The target was Shufflon protein B from Streptomyces.

Target sequence: MRVVESSEVTIPPAAGGYPGRAVAVAECPAGETRTGGGAVVTAGNSYADRYHLTASAPISGERWWAFATNSDPSNAGTLKAYAICAKVVKNPTLTTP

Starting nanobody, numbered sequentially along the chain: QVQLVETGGGLVQAGGSLRLSCAASGSTSSINIMGWFRQAPGKEREFVATIWVRFGITYYADSVKGRFTISRDNGKNMVYLQMHSLKPEDTAIYYCAAKRSLSFNPGLEFDYWGQGTQVTVSS

Folding the sequences together gives this model.
Amino acid sequence: MRVVESSEVTIPPAAGGYPGRAVAVAECPAGETRTGGGAVVTAGNSYADRYHLTASAPISGERWWAFATNSDPSNAGTLKAYAICAKVVKNPTLTTP
Amino acid sequence: QVQLVETGGGLVQAGGSLRLSCAASGSTSSINIMGWFRQAPGKEREFVATIWVRFGITYYADSVKGRFTISRDNGKNMVYLQMHSLKPEDTAIYYCAAKRSLSFNPGLEFDYWGQGTQVTVSS
Repeated sequence: MRVVESSEVTIPPAAGGYPGRAVAVAECPAGETRTGGGAVVTAGNSYADRYHLTASAPISGERWWAFATNSDPSNAGTLKAYAICAKVVKNPTLTTP
Repeated sequence: QVQLVETGGGLVQAGGSLRLSCAASGSTSSINIMGWFRQAPGKEREFVATIWVRFGITYYADSVKGRFTISRDNGKNMVYLQMHSLKPEDTAIYYCAAKRSLSFNPGLEFDYWGQGTQVTVSS
């Protein structure tokens, strides 16, 4: 079992009347099954209540996705997603090339 | 660079359906986000929907949620906007846009824009 991290994604500041938005996706290596996941939003300043994780959930293809928003007018935050991956025997019938 | 071409606009009765298409060509491997914006005469351009093309993750403006569906065809570098239950207030020029990063703010400029396609919803 292992934890796979996404790249760190910048959540841009609010502008034009809209919050900034970001998606991060962590993906299990081929041959492994996603068994769980998580995410972290890191605020760019001491006003952490302006940075919101609004989704953290499984998505097809053995991945975990996260979505975050940022209403701070000046500072960016960051978002990472994590997938918890394991090798699991899924099908006892062998497939040959 | 990247070129975006919208098709599928036209005139439709209120309550009707329409599907817009956006074809991307050029250096498309660098594109992470594609989306739709619209602009009615005398109004600001407004965000409609986005898709993170590599992941299939979508995000919608509240005004269209439940009525519009954004989707993709990765093999053809195509993004679609399926519109149902159309209302006269949906009348606008619809623009396809694309962005290289995994993040966006609808109030900030996207990297590439199409020329737009007119959608007119009659009552």

All structures and effects on binding described here were computed, not measured.

## Round 1: F104W

F104W, in CDR3, was predicted to be tolerated. Both rings lay against target R21, and the main-chain hydrogen bond to that residue persisted. Neighbouring binder residues gained contact with target P12, while binder N105 let go of target Y18. With no net benefit, the starting design remained the reference.

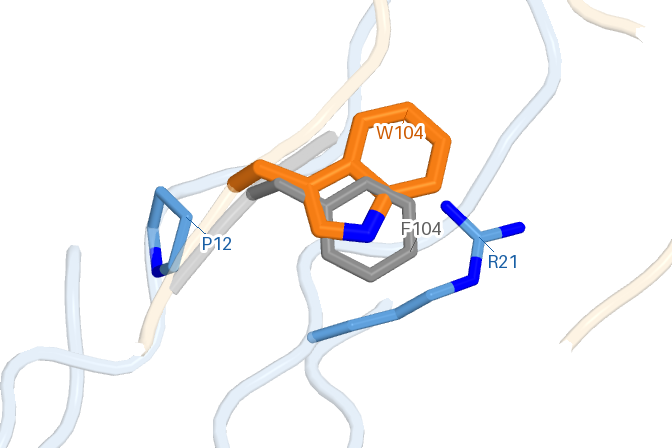
F104W beside target P12 and R21, with the old side chain gray, the new one orange and target residues blue. Here and below, any dashes link polar atoms that lie close in one sampled model; the text follows the consensus of the predictions, so the two can differ.

## Round 2: Y59G

With Y59G in CDR2, the nanobody was predicted to bind better. The tyrosine had rested on target R21 and F67, whereas glycine made no lasting contact. The contacts do not explain the gain, though the ring may have crowded this site. This became the reference.

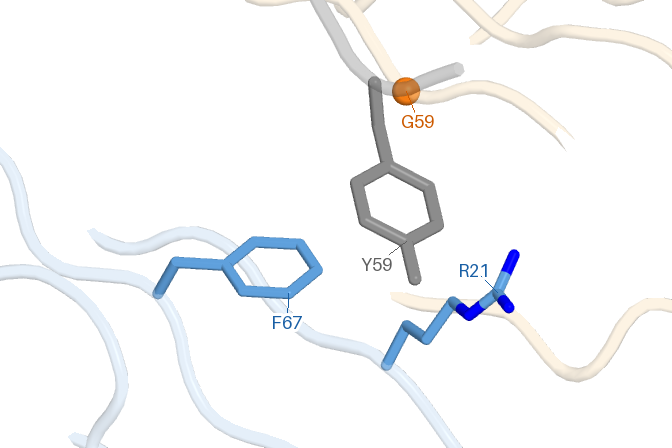
Y59G with target R21 and F67.

## Round 3: W52F

W52F, also in CDR2, was expected to give a much stronger binder. Phenylalanine kept tryptophan's contacts with target V23 and F67 and added R21. Binder F55 now reached target I59 and W65, and binder I57 shifted from target V23 to F67, although CDR3 gave up target V9 and A22. The smaller ring probably let CDR2 settle onto this hydrophobic strand surface. The change was carried forward.

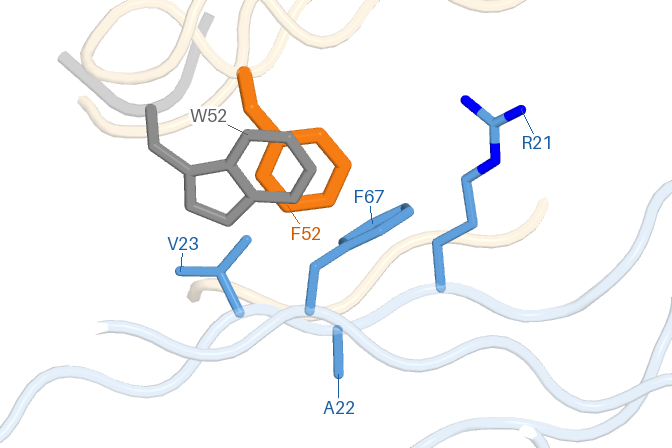
W52F among target R21, A22, V23 and F67.

## Round 4: P106I

P106I in CDR3 was predicted to be very damaging and was dropped. Proline had leaned on target Y18, and isoleucine touched A15 and G16 as well. The wider contact cannot explain the loss, which may reflect proline's role in shaping the loop.

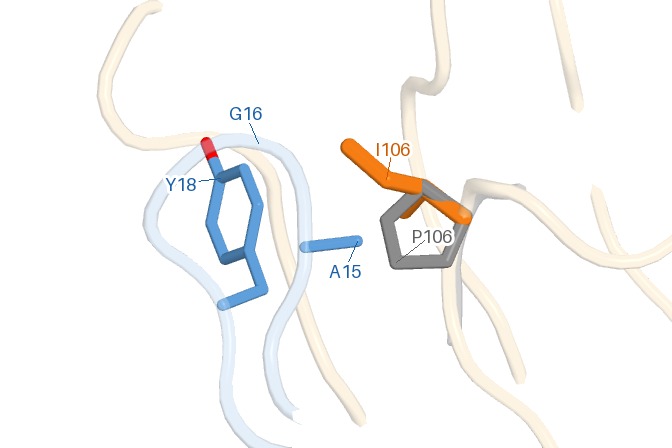
P106I near target A15, G16 and Y18.

## Round 5: N105M

The CDR3 change N105M was predicted to destabilize the complex greatly. Asparagine had touched target P12 and A15 and hydrogen-bonded to the backbone of P13. Methionine, lacking the amide, kept only the P12 contact. The reference stood.

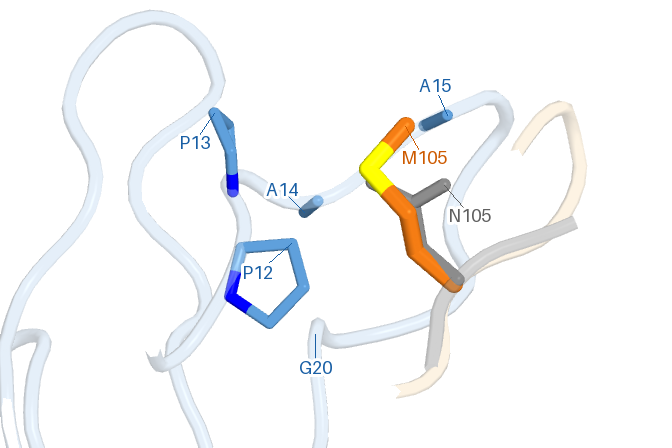
N105M with target P12, P13, A14, A15 and G20.

## Round 6: T58I

The T58I variant, altered in CDR2, was predicted to bind far worse and was set aside. The hydrogen bond from this residue's backbone to target R21 disappeared, binder F52 lost target R21, and binder F55 lost target W65. Despite some new CDR3 contacts, isoleucine seems to have unseated CDR2.

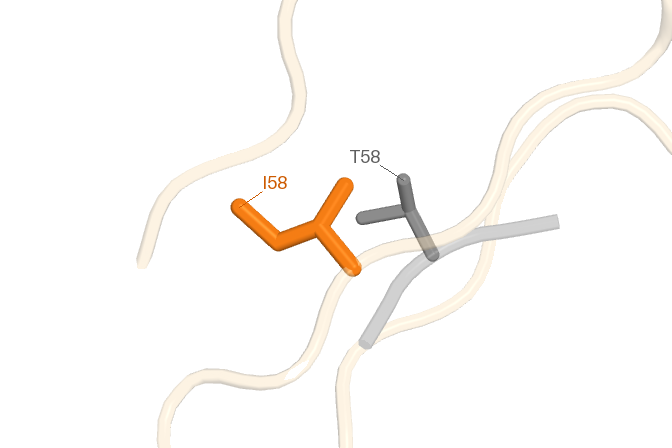
T58I, with no target residue near enough to draw.

## Round 7: I57P

I57P in CDR2 was predicted to be advantageous and joined the reference. Proline sat against target W65 and F67 as isoleucine had, while binder F52 gained target A22. The ring may have stiffened the loop in a suitable shape while still offering these aromatics a nonpolar face.

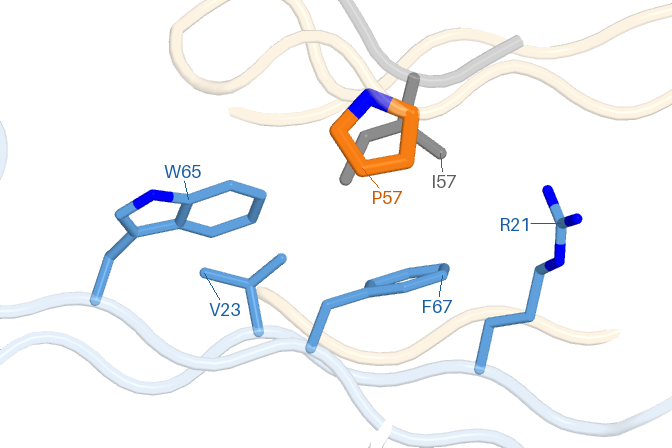
I57P with target R21, V23, W65 and F67.

## Round 8: G107N

G107N in CDR3 was predicted to be neutral. Asparagine made fuller contact with target A15, which glycine had only grazed, but this apparently added little. Glycine stayed.

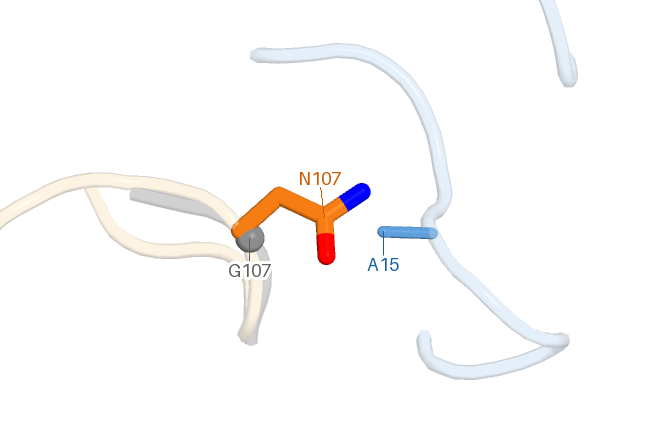
G107N beside target A15.

## Round 9: P57Y

P57Y was expected to make a much weaker binder and was rejected. Tyrosine still met target W65 and F67, but binder F55 lost target I59. A bulky ring without proline's backbone restraint plausibly shifted CDR2.

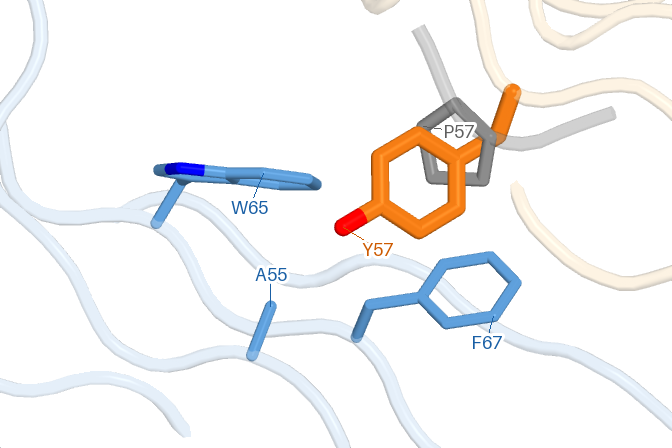
P57Y with target A55, W65 and F67.

## Round 10: S103W

With S103W in CDR3, the design was predicted to bind worse. Serine had hydrogen-bonded to the backbone of target T10 and touched P12. Tryptophan spread over target V9, P12 and A22 but gave up that bond, and binder F52 lost target A22. The extra nonpolar contact apparently did not compensate, and serine was retained.

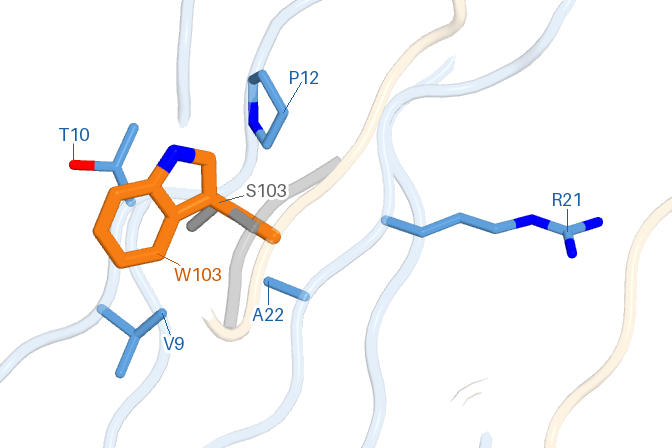
S103W among target V9, T10, P12, R21 and A22.

## Round 11: F104D

F104D was predicted to be severely damaging and was discarded. In the reference, phenylalanine lay against target Y18 and shared a main-chain hydrogen bond with target R21. The variant could not be placed reliably, so its contacts are unknown, but burying a charge where a ring had been would probably be costly.

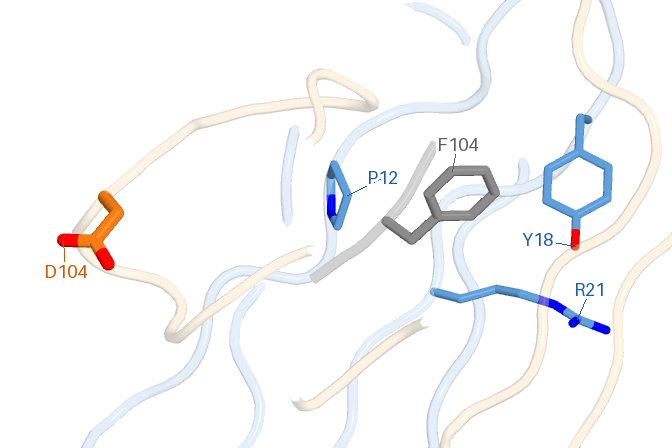
F104D laid onto the reference pose, with target P12, Y18 and R21.

## Round 12: F52Y

The F52Y variant was predicted to bind about as well as the reference. Tyrosine kept target R21, V23 and F67 and added a hydrogen bond to the R21 backbone, but lost A22. These effects may have cancelled, and phenylalanine stayed.

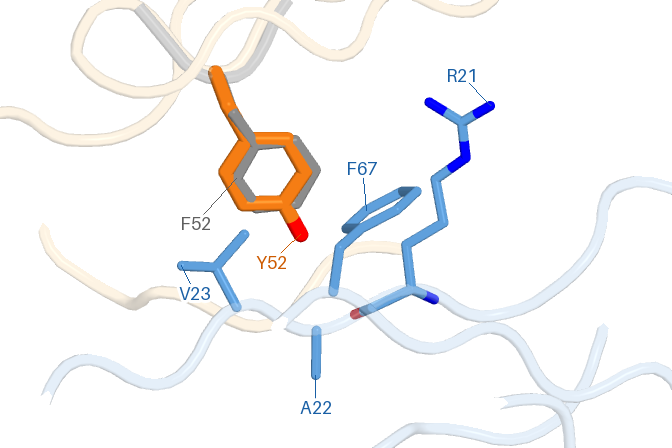
F52Y with target R21, A22, V23 and F67.

## Round 13: F104L

F104L was predicted to destabilize the complex markedly and was not kept. Leucine preserved the contact with target Y18 and the main-chain bond to R21. However, although binder T50 gained a hydrogen bond to target Y18, binder T58, N105 and L108 lost their links to target R21, A15 and P12, respectively. Since tryptophan had been tolerated earlier, an aromatic ring here probably supports the surrounding interface.

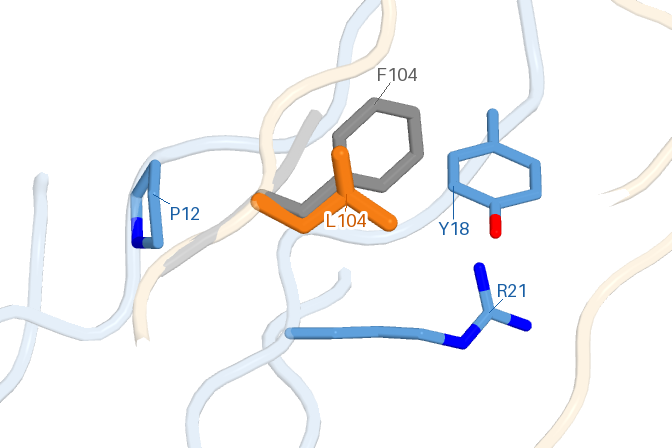
F104L near target P12, Y18 and R21.

## Round 14: G59P

G59P was expected to yield a far weaker binder. Glycine had only brushed target Y18 and R21, and the variant gave no trustworthy binding geometry. As glycine outdid both tyrosine and proline, the position may need little bulk, a flexible backbone, or both. The reference was unchanged.

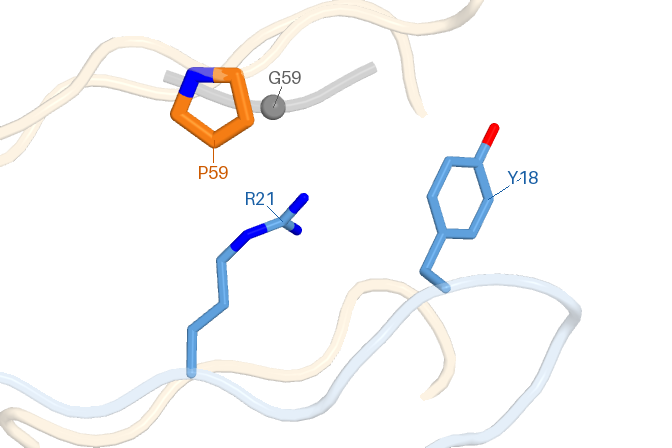
G59P beside target Y18 and R21.

## Round 15: S103N

S103N was predicted to be tolerated, without displacing the reference. Asparagine kept the hydrogen bond to the target T10 backbone and the P12 contact, and added A22. Set against tryptophan, this suggests that the bond mattered more than extra surface.

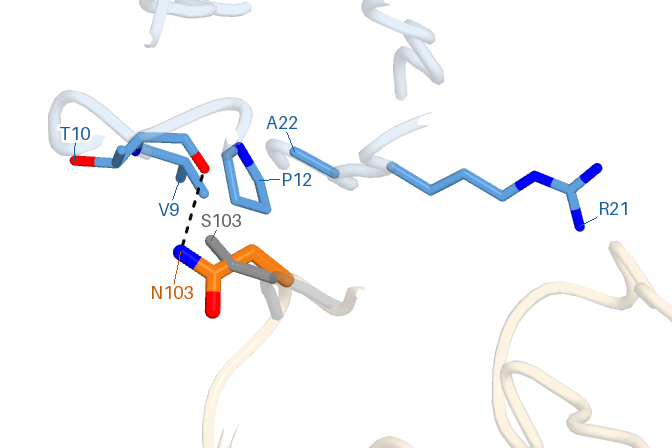
S103N with target V9, T10, P12, R21 and A22.

## Round 16: P57N

The P57N variant was predicted to bind worse, so proline stayed. Asparagine touched the same target residues, W65 and F67, leaving the loss unexplained by contacts alone. A looser loop or a polar amide against aromatic rings could be responsible.

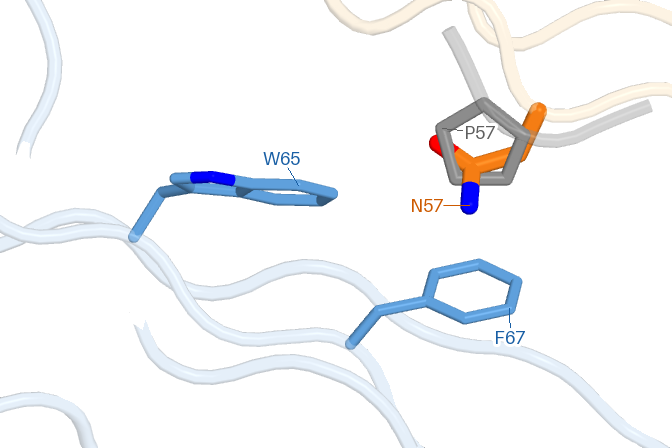
P57N beside target W65 and F67.

## Round 17: F52L

F52L was predicted to be highly damaging and was dropped. Phenylalanine had spanned target R21, A22, V23 and F67, whereas no dependable complex emerged with leucine. Hydrophobicity alone seems insufficient here without a flat ring.

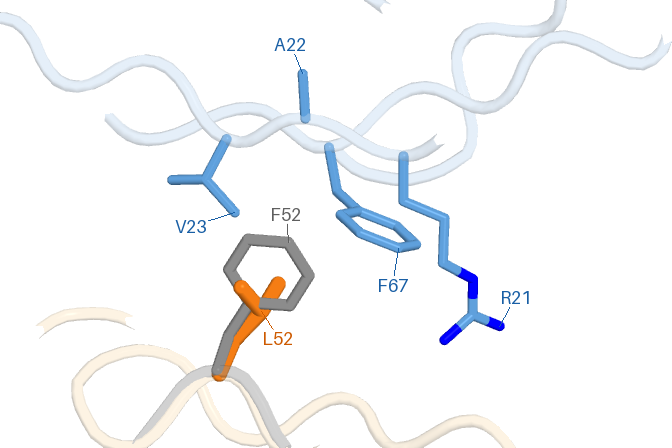
F52L superimposed on the reference pose, with target R21, A22, V23 and F67.

## Round 18: N105K

With N105K, the nanobody was predicted to bind much worse, and the reference held. Lysine kept target P12 and A15 but lost the hydrogen bond to the P13 backbone. Binder L108 also lost target P12, while binder L102 gained target V9. Methionine had lacked the same bond, making its loss the likely common cause.

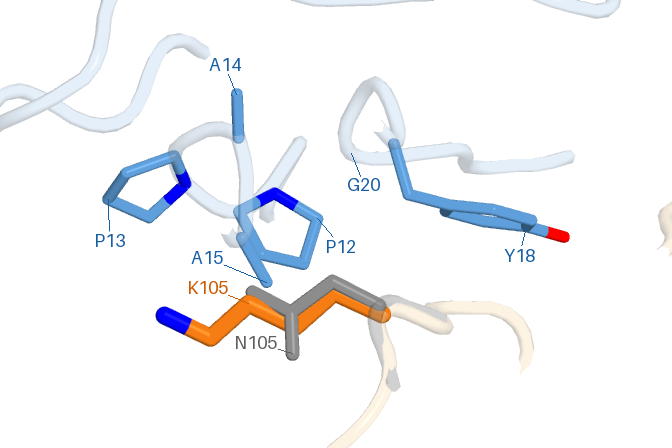
N105K with target P12, P13, A14, A15, Y18 and G20.

## The resulting design

The best design carried W52F/I57P/Y59G. It had a confidently modelled interface and was expected to be a much stronger binder than the starting nanobody.

Final sequence: QVQLVETGGGLVQAGGSLRLSCAASGSTSSINIMGWFRQAPGKEREFVATIFVRFGPTGYADSVKGRFTISRDNGKNMVYLQMHSLKPEDTAIYYCAAKRSLSFNPGLEFDYWGQGTQVTVSS

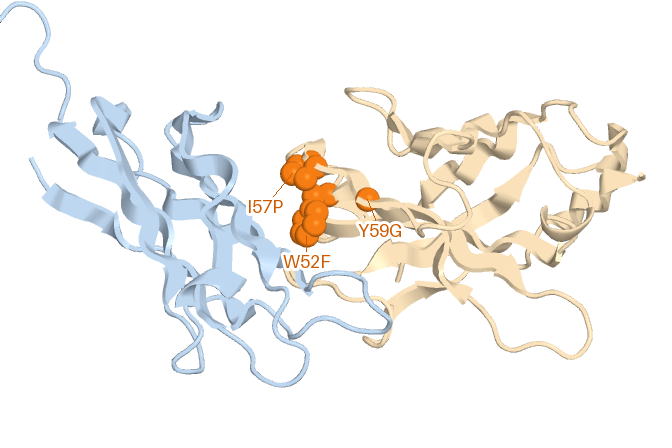
The final complex, with the target pale blue, the binder pale orange and the changes W52F/I57P/Y59G as orange spheres.

## What this target wants

On the strand surface formed by target V23, V25, I59, W65 and F67, the predictions favored a close-fitting, nonpolar CDR2. Binder position 52 did best with phenylalanine or tyrosine, and 57 with proline, while the untested F55 covered the adjoining patch. Threonine was preferred at 58, where the backbone bonded to target R21, and glycine at 59.

In CDR3, the backbones of binder L102 and F104 paired with target V23 and R21. Around that pairing, the predictions favored a small hydrogen-bonding side chain at 103 for the target T10 backbone and asparagine at 105 for the target P13 backbone. Beside target Y18, they favored an aromatic ring at 104 and proline at 106.

The predictions argued against excess bulk at binder positions 52, 57, 59 and 103, non-aromatic residues at 52 and 104, asparagine at 57, proline at 59 and long side chains at 105. Touching more of the target was not enough: modelled binding appeared to depend more on ring size, loop shape and hydrogen bonds to the target's backbone.